# Reading an antibody interface with a HicA family toxin

The target is a bacterial toxin of the HicA family, part of a type II toxin-antitoxin system. The binder is an antibody Fv, with a heavy chain (HC) and a light chain (LC), each numbered sequentially as shown.

Target sequence: MSHRHKNKIEKLFTHPISNNVDVKKLLSALEHYGFEVDITKKHKAKLFYNEKEFVLALPHGDHLSKDEVVRLKHFLEEVGITPDSVE

Starting design: VH: QVQLVQSGAEVKKPGASVKVSCKASGYRFPFDSMNWVRQAPGQGLEWMGWIYPKLGETNYAQKVQGRVTMTADTSTSTAYMDLRSLRSDDTAVYYCARKGILPYQPGLDVWGQGTTVTVSS VL: DIVMTQTPLSLSVTPGQPASISCKSSQSLQRSTGISLLYWYLQKPGQPPQLLIYKASNRASGVPDRFSGSGSGTDFTLKISRVEAEDVGIYYCMQDREQPYTFGQGTKVEIK

Predicted complex (target, then binder):
Amino acid sequence: MSHRHKNKIEKLFTHPISNNVDVKKLLSALEHYGFEVDITKKHKAKLFYNEKEFVLALPHGDHLSKDEVVRLKHFLEEVGITPDSVE
Amino acid sequence: QVQLVQSGAEVKKPGASVKVSCKASGYRFPFDSMNWVRQAPGQGLEWMGWIYPKLGETNYAQKVQGRVTMTADTSTSTAYMDLRSLRSDDTAVYYCARKGILPYQPGLDVWGQGTTVTVSS
Amino acid sequence: DIVMTQTPLSLSVTPGQPASISCKSSQSLQRSTGISLLYWYLQKPGQPPQLLIYKASNRASGVPDRFSGSGSGTDFTLKISRVEAEDVGIYYCMQDREQPYTFGQGTKVEIK
């Protein structure tokens, strides 16, 4: 049971929007839920989920900006990777 | 257990339409694309298109563009493929196949049993 | 469209002997991650296709380890280390790198 991975997804969906989302741990959780992650260009990660793609702007530090959290949250809702739908 | 169960065989005349159903169970139906693949007698596999049930988004192979409509009913977990203006070369077994990722096994990992459609005058 | 070419189209094998099937694509199937989006299916007589190998080299759940996939880019191989009677059928490669998704012509494997 991957409580750690689910917790990282849950943090994206907190109210108010968190500014304490660790990028490396988040990307690891997304890979656990079936995302393919490509970090071949500086400051960007391309996420693949079936026929869907998303480009995440990577921070210089460890945490995503609130703007990126909002963008990623909307994409995850579209592809069905939400706290209510994952285990 | 993921399962796809298709509607029964159909015999049609040229110019008619056919609608094949594919009832899904055991997975998150809205979030995995449902693909349709056909196989003419003695021939190989031909991808026809997919539908993403959550959004109703579709992508069709050029060969059937304009004649096919794929739909999904998330309340019944059922996908449909409607092929119009049938010709004799549409005679085939029609398969639904999901493109799943959870548990991790991408590709067309679960297939329906197939629906034989015969188009003859 | 990406054309998928299989060789041979037919293969007759003595039980217990190896078999090898080639699939070549007209364009690279490799995504920027380095992963090749190439799949192998077996269609046993009277059955729908079943997934054997995903992303060039990964065995699907429940597939015996005598099946292995290799290759990248445009050249791919499926190997069966020791063919058994239950392996009879038509093998297809498929790509989902771009739409339309396309299959090879199929390779029929029979027992001598």

The site is rich in acidic residues. It includes target Glu36, Asp38, Phe48, Tyr49 and Lys52 on strands, Asn50 and Glu51 in a loop, and Tyr33 and Glu78 on helices. All structures and outcomes here are computed, with a prediction rather than an experiment behind each verdict. Each variant is built on the running best, initially the starting design, and compared with it.

## LC Arg31 to Met

What happens when LC Arg31, in CDR-L1, becomes Met? The edit is predicted to be very harmful. Arginine forms a salt bridge with target Glu36 and rests against target Phe48. Methionine is long but uncharged, so it cannot form that bridge, though the variant's placement is too uncertain to read contacts from.

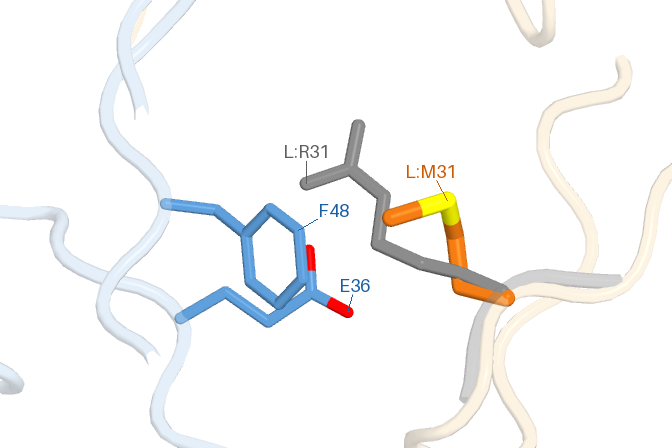
LC Arg31 to Met overlaid on the earlier pose, with the old side chain gray, the new one orange, and target Glu36 and Phe48 blue. Each close-up shows one of several predicted models, with close polar atoms joined by dashes; only those that persist from model to model count as bonds in the text.

## LC Arg31 to Tyr

How does Tyr fare in place of LC Arg31? It too is predicted to be very harmful. A ring could in principle lie against target Phe48, but it offers target Glu36 no opposite charge. Again no reliable pose emerges, so this explanation is tentative.

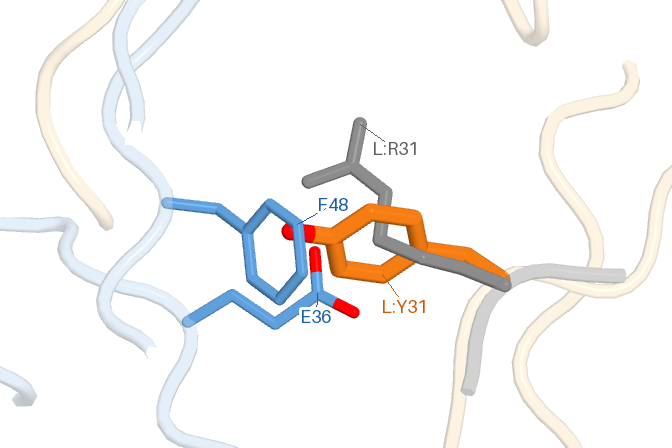
LC Arg31 to Tyr overlaid on the earlier pose, beside target Glu36 and Phe48.

## HC Leu55 to Asp and Glu57 to Asp

What follows from changing both HC Leu55 and Glu57 to Asp in CDR-H2? The pair is predicted to be helpful and enters the running best. HC Asp57 keeps the salt bridge to target Lys52, and HC Asp55 adds another. Where leucine touched target Glu78, Asp55 brings a like charge close, but HC Lys54 now pairs with that glutamate. The richer charge network may explain the gain, which cannot be assigned to either edit alone.

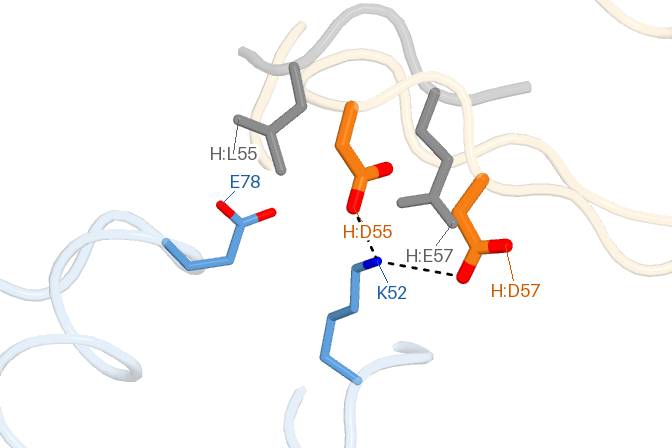
HC Leu55 to Asp and Glu57 to Asp, with target Lys52 and Glu78.

## HC Ser33 to Lys

What does Lys do in place of HC Ser33, in CDR-H1? This edit is predicted to be severely harmful. Serine hydrogen bonds to target Asn50 and Glu51. Lysine might seem a natural partner for the glutamate, yet the variant cannot be placed with confidence, perhaps because a long side chain has no room.

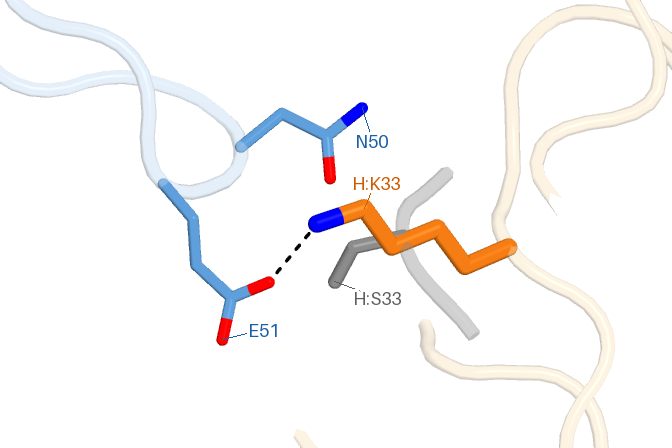
HC Ser33 to Lys, with target Asn50 and Glu51.

## HC Asp32 to Ser

And next door, what comes of HC Asp32 to Ser? The change is predicted to be helpful and is carried forward. Both residues only graze target Asn50, but the backbone of HC Ser33 gains a hydrogen bond to it. A small, neutral side chain may let the loop settle closer.

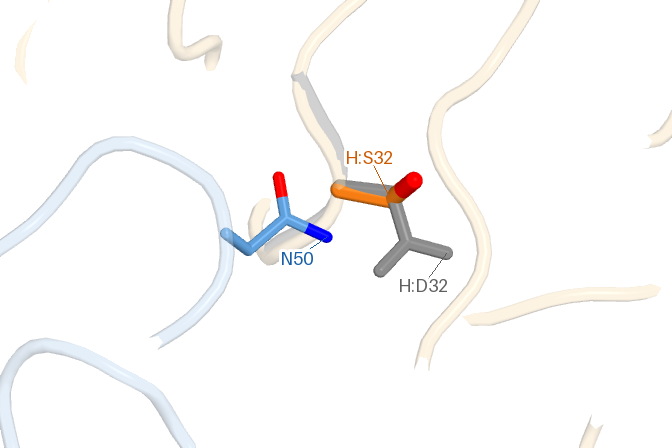
HC Asp32 to Ser, beside target Asn50.

## HC Pro103 to Gly and LC Arg31 to Leu

What if HC Pro103, in CDR-H3, becomes Gly while LC Arg31 becomes Leu? The combination is predicted to be harmful. Neither residue at HC 103 holds a steady target contact. LC Arg31 lies against target Asp38 and Phe48 in the current model, whereas leucine meets target Glu36 and Asp38. A greasy group beside two acids, a looser CDR-H3, or both could be responsible.

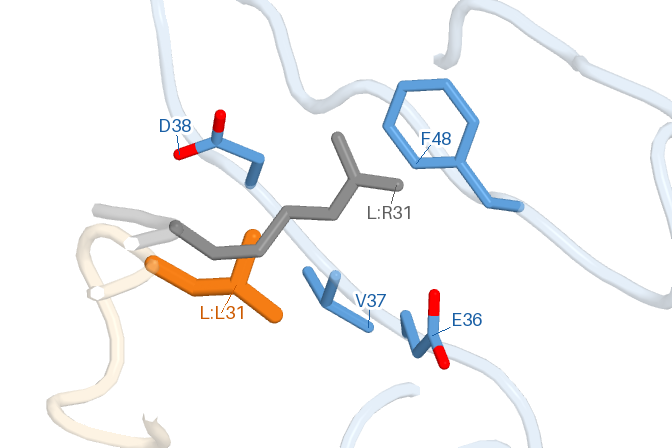
LC Arg31 to Leu, with target Glu36, Asp38 and Phe48.

## HC Tyr52 to Leu

How does CDR-H2 respond to HC Tyr52 to Leu? The swap is predicted to be harmful. Tyrosine touches target Asn50 and Lys52 and hydrogen bonds to the backbone of target Glu78. Leucine touches target Glu51 and Lys52 but has no hydroxyl for that bond. Several CDR-H1 contacts also go, and new hydrogen bonds elsewhere apparently fail to compensate.

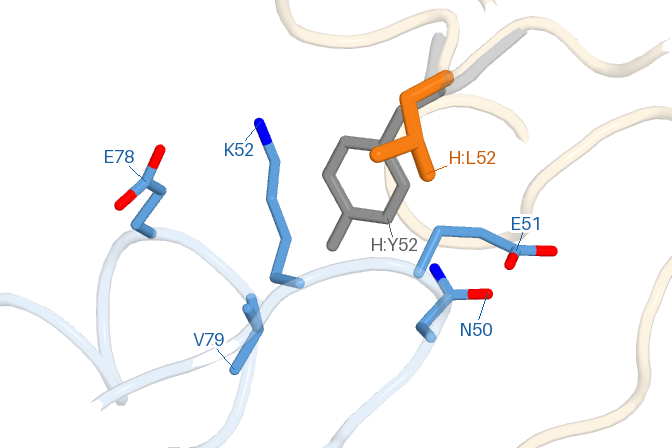
HC Tyr52 to Leu, with target Asn50, Glu51, Lys52 and Glu78.

## LC Ser32 to Met and Ile35 to Met

What is the effect of Met at both LC Ser32 and Ile35, in CDR-L1? The pair is predicted to be harmless but brings no gain, so it is left behind. LC Met32 still touches target Asp38, while giving up serine's hydrogen bonds to it and to the backbone of target Ile39. LC Met35 brushes target Glu36, where isoleucine had no lasting contact. Those bonds appear dispensable.

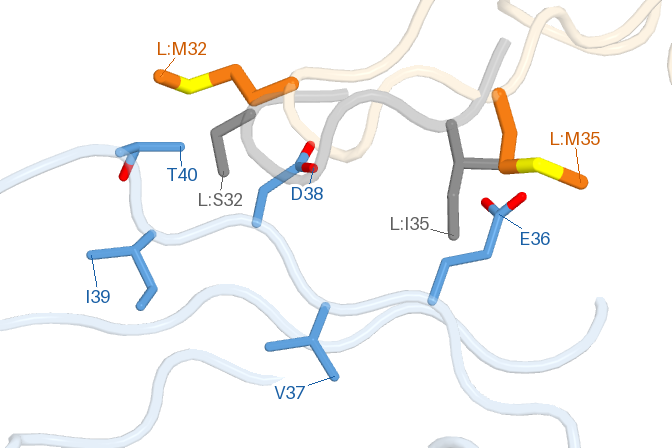
LC Ser32 to Met and Ile35 to Met, along target Glu36 through Thr40.

## HC Ser33 to Thr

What difference does one methyl group make, in HC Ser33 to Thr? It is predicted to be very harmful. Threonine stays against target Glu51 but loses serine's hydrogen bonds to it and to target Asn50. HC Trp50 and Lys99 also lose hydrogen bonds to this loop, suggesting that the branched side chain crowds its neighbours out of position.

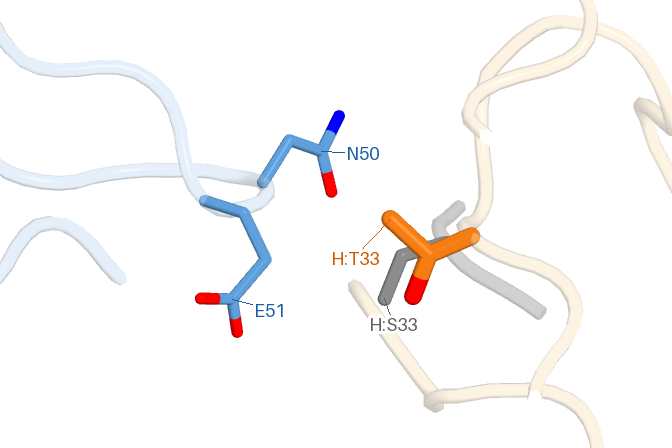
HC Ser33 to Thr, beside target Asn50 and Glu51.

## HC Leu102 to Thr

Where does HC Leu102 to Thr, in CDR-H3, leave the design? The edit is predicted to be harmless, and the running best keeps leucine. Leucine rests on target Gly34, while threonine finds no consistent partner. That contact seems to contribute little, as do two CDR-L1 contacts lost with it.

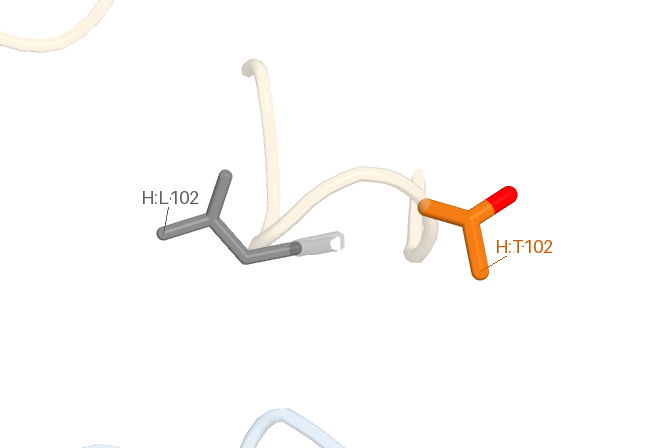
HC Leu102 to Thr, with the old binder overlaid on the new pose and no target residue near enough to draw.

## HC Lys99 to Ala

What happens if HC Lys99, also in CDR-H3, becomes Ala? The result is predicted to be strongly harmful. Lysine forms a salt bridge with target Glu51 and a backbone hydrogen bond with target Asn50. Alanine scarcely reaches either, and HC Ser33 loses a bond to Asn50 too. Leaving the glutamate without its positive partner is the likely cost.

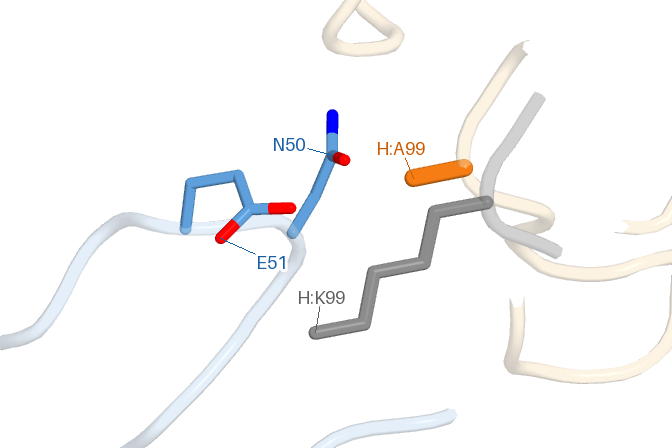
HC Lys99 to Ala, with target Asn50 and Glu51.

## HC Pro103 to Ser

How does HC Pro103 to Ser turn out? It is predicted to be harmful. Neither residue keeps in touch with the target, so contacts do not explain this. Proline restricts the backbone and may help hold CDR-H3 in shape.

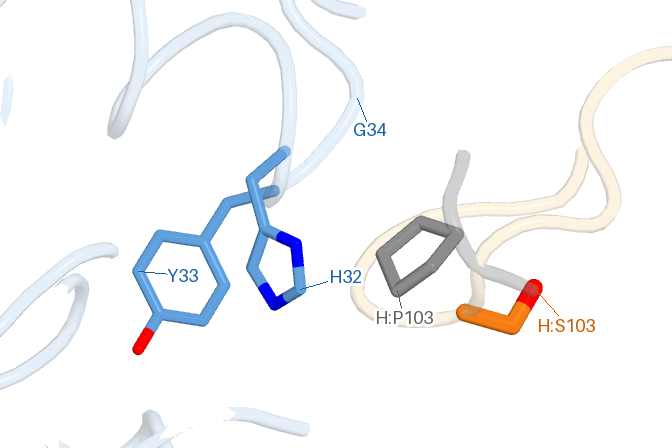
HC Pro103 to Ser, with target His32, Tyr33 and Gly34.

## HC Ser32 to Arg

Back in CDR-H1, what about HC Ser32 to Arg? Arginine is predicted to be harmful here. Like serine, it only skims target Asn50, and the contacts offer no explanation. Even at an acidic site, an added positive charge need not find a partner.

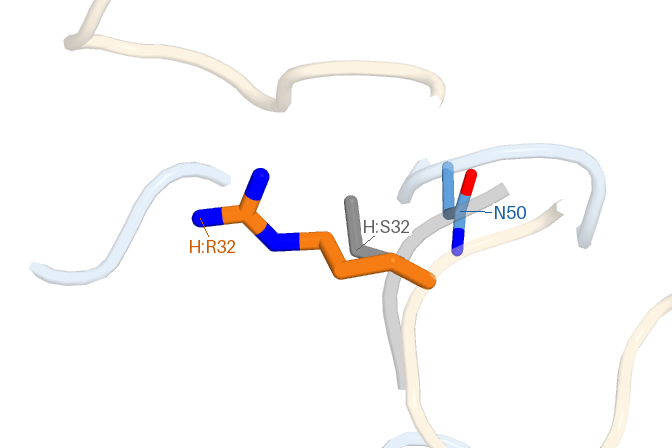
HC Ser32 to Arg, near target Asn50.

## LC Arg31 to Gln

How does polar Gln compare with LC Arg31? The edit is predicted to be highly harmful. Glutamine touches target Glu36 in place of arginine's contacts with target Asp38 and Phe48, and HC Leu102 gains a backbone hydrogen bond to target Tyr49. Taken with Met and Tyr, this suggests that the acidic strand favors a positive charge here, and that polarity alone is insufficient.

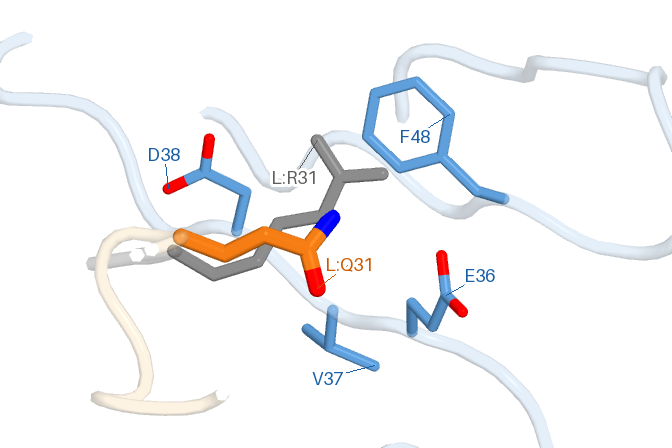
LC Arg31 to Gln, with target Glu36, Asp38 and Phe48.

## HC Leu102 to Tyr

What does HC Leu102 to Tyr do? It is predicted to be very helpful, and this variant becomes the running best. Leucine reached only target Gly34. Tyrosine lies against target Tyr33 and Val86, hydrogen bonds to the backbone of target Glu87, and uses its own backbone to bond with target Tyr49. A broad ring with a polar tip seems to suit this patch, outweighing the loss of HC Arg28's packing against target Gly80.

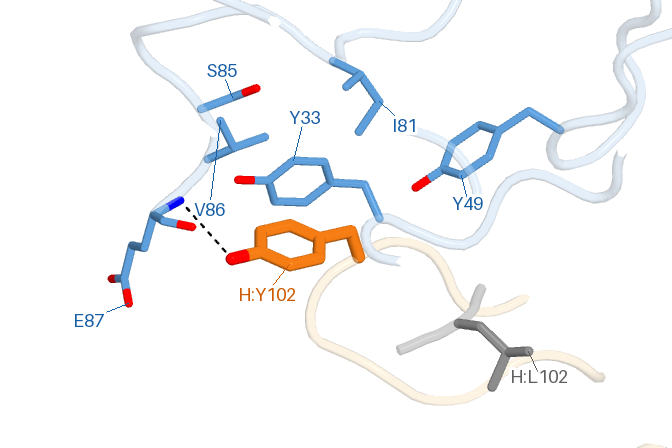
HC Leu102 to Tyr, with the old binder overlaid on the new pose, among target Tyr33, Tyr49, Val86 and Glu87.

## HC Ser32 to Tyr

And what does Tyr do in place of HC Ser32? Here it is predicted to be harmful. Contact with target Asn50 stays marginal, while HC Phe31 and Tyr52 lose their contacts with target Glu78. LC Arg97 gains a salt bridge to target Asp38, but the added bulk may unsettle the heavy-chain loops.

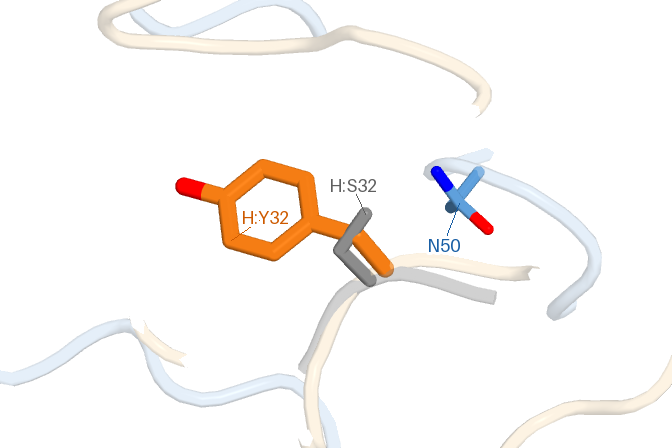
HC Ser32 to Tyr, beside target Asn50.

## HC Ser33 to Gly

What comes of HC Ser33 to Gly? The edit is predicted to be harmless, though serine stays in the running best. Glycine keeps the backbone hydrogen bond to target Asn50 and loses the side-chain bonds. Meanwhile HC Asn35 bonds to target Glu51, and HC Gly100 to Asn50. Set beside Lys and Thr, this implies that small size matters more than the hydroxyl.

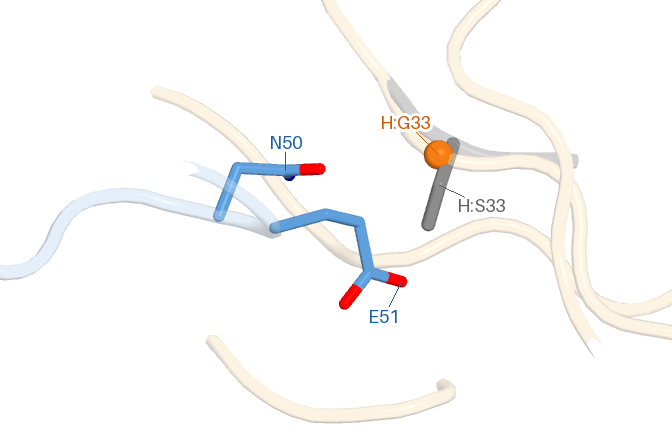
HC Ser33 to Gly, with target Asn50 and Glu51.

## HC Asp57 to Ser and Tyr102 to Thr

How do HC Asp57 to Ser and Tyr102 to Thr fare together? The pair is predicted to be very harmful. At HC 57, the salt bridge to target Lys52 becomes a hydrogen bond. At HC 102, threonine touches only target Gly34, giving up all of tyrosine's contacts. Since Thr earlier matched Leu and Tyr far surpassed it, the missing ring probably matters, but the serine's share is unknown.

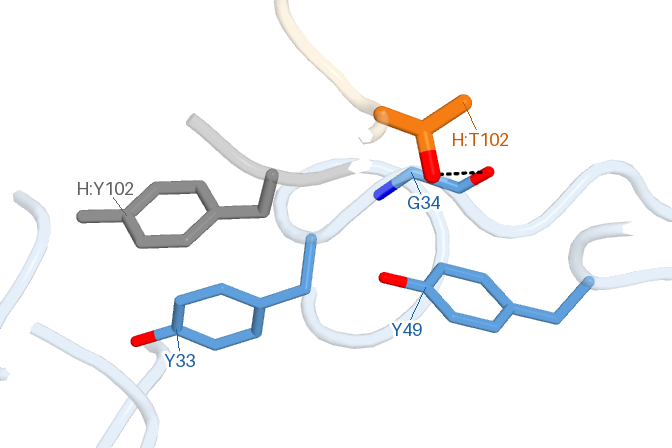
HC Tyr102 to Thr, with the old binder overlaid on the new pose, near target Tyr33, Gly34 and Tyr49.

## The overall best design

The best design carries four HC edits: Asp32 to Ser, Leu55 to Asp, Glu57 to Asp and Leu102 to Tyr. It is predicted to be far better than the start, and its interface is modelled with confidence.

Final design: VH: QVQLVQSGAEVKKPGASVKVSCKASGYRFPFSSMNWVRQAPGQGLEWMGWIYPKDGDTNYAQKVQGRVTMTADTSTSTAYMDLRSLRSDDTAVYYCARKGIYPYQPGLDVWGQGTTVTVSS VL: DIVMTQTPLSLSVTPGQPASISCKSSQSLQRSTGISLLYWYLQKPGQPPQLLIYKASNRASGVPDRFSGSGSGTDFTLKISRVEAEDVGIYYCMQDREQPYTFGQGTKVEIK

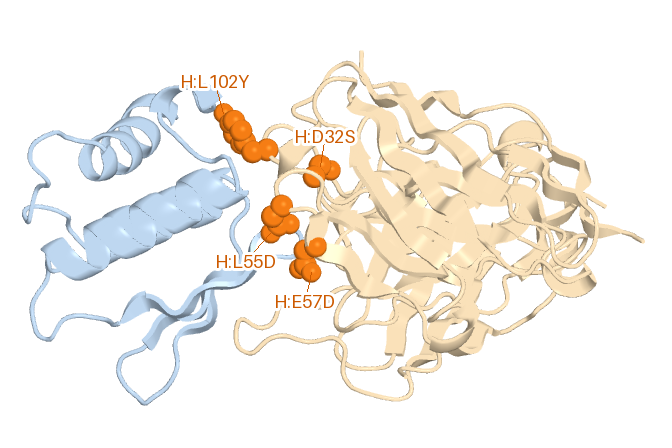
The whole final complex, with the target pale blue, the binder pale orange and side chains that differ from the start as orange spheres.

## What this target wants from a binder

At the target's Asn50 and Glu51 loop, the predictions favor a positive Lys at HC 99 and a very small Ser or Gly at HC 33, with HC Trp50 and LC Tyr101 adding hydrogen bonds. They favor Arg at LC 31, facing target Glu36 and Phe48, and the Asp pair at HC 55 and 57 around target Lys52. Tyrosine is preferred where it can both pack and reach the target's backbone: at HC 52, and especially at HC 102, against target Tyr33 and Val86.

Positions with little contact count too, with Ser favored at HC 32 and Pro at HC 103, while LC 32 and 35 appear more tolerant. The predictions argue against neutral replacements for LC Arg31 or HC Lys99, branched or long side chains at HC 33, bulk or charge at HC 32, and giving up the tyrosine at HC 52 or 102.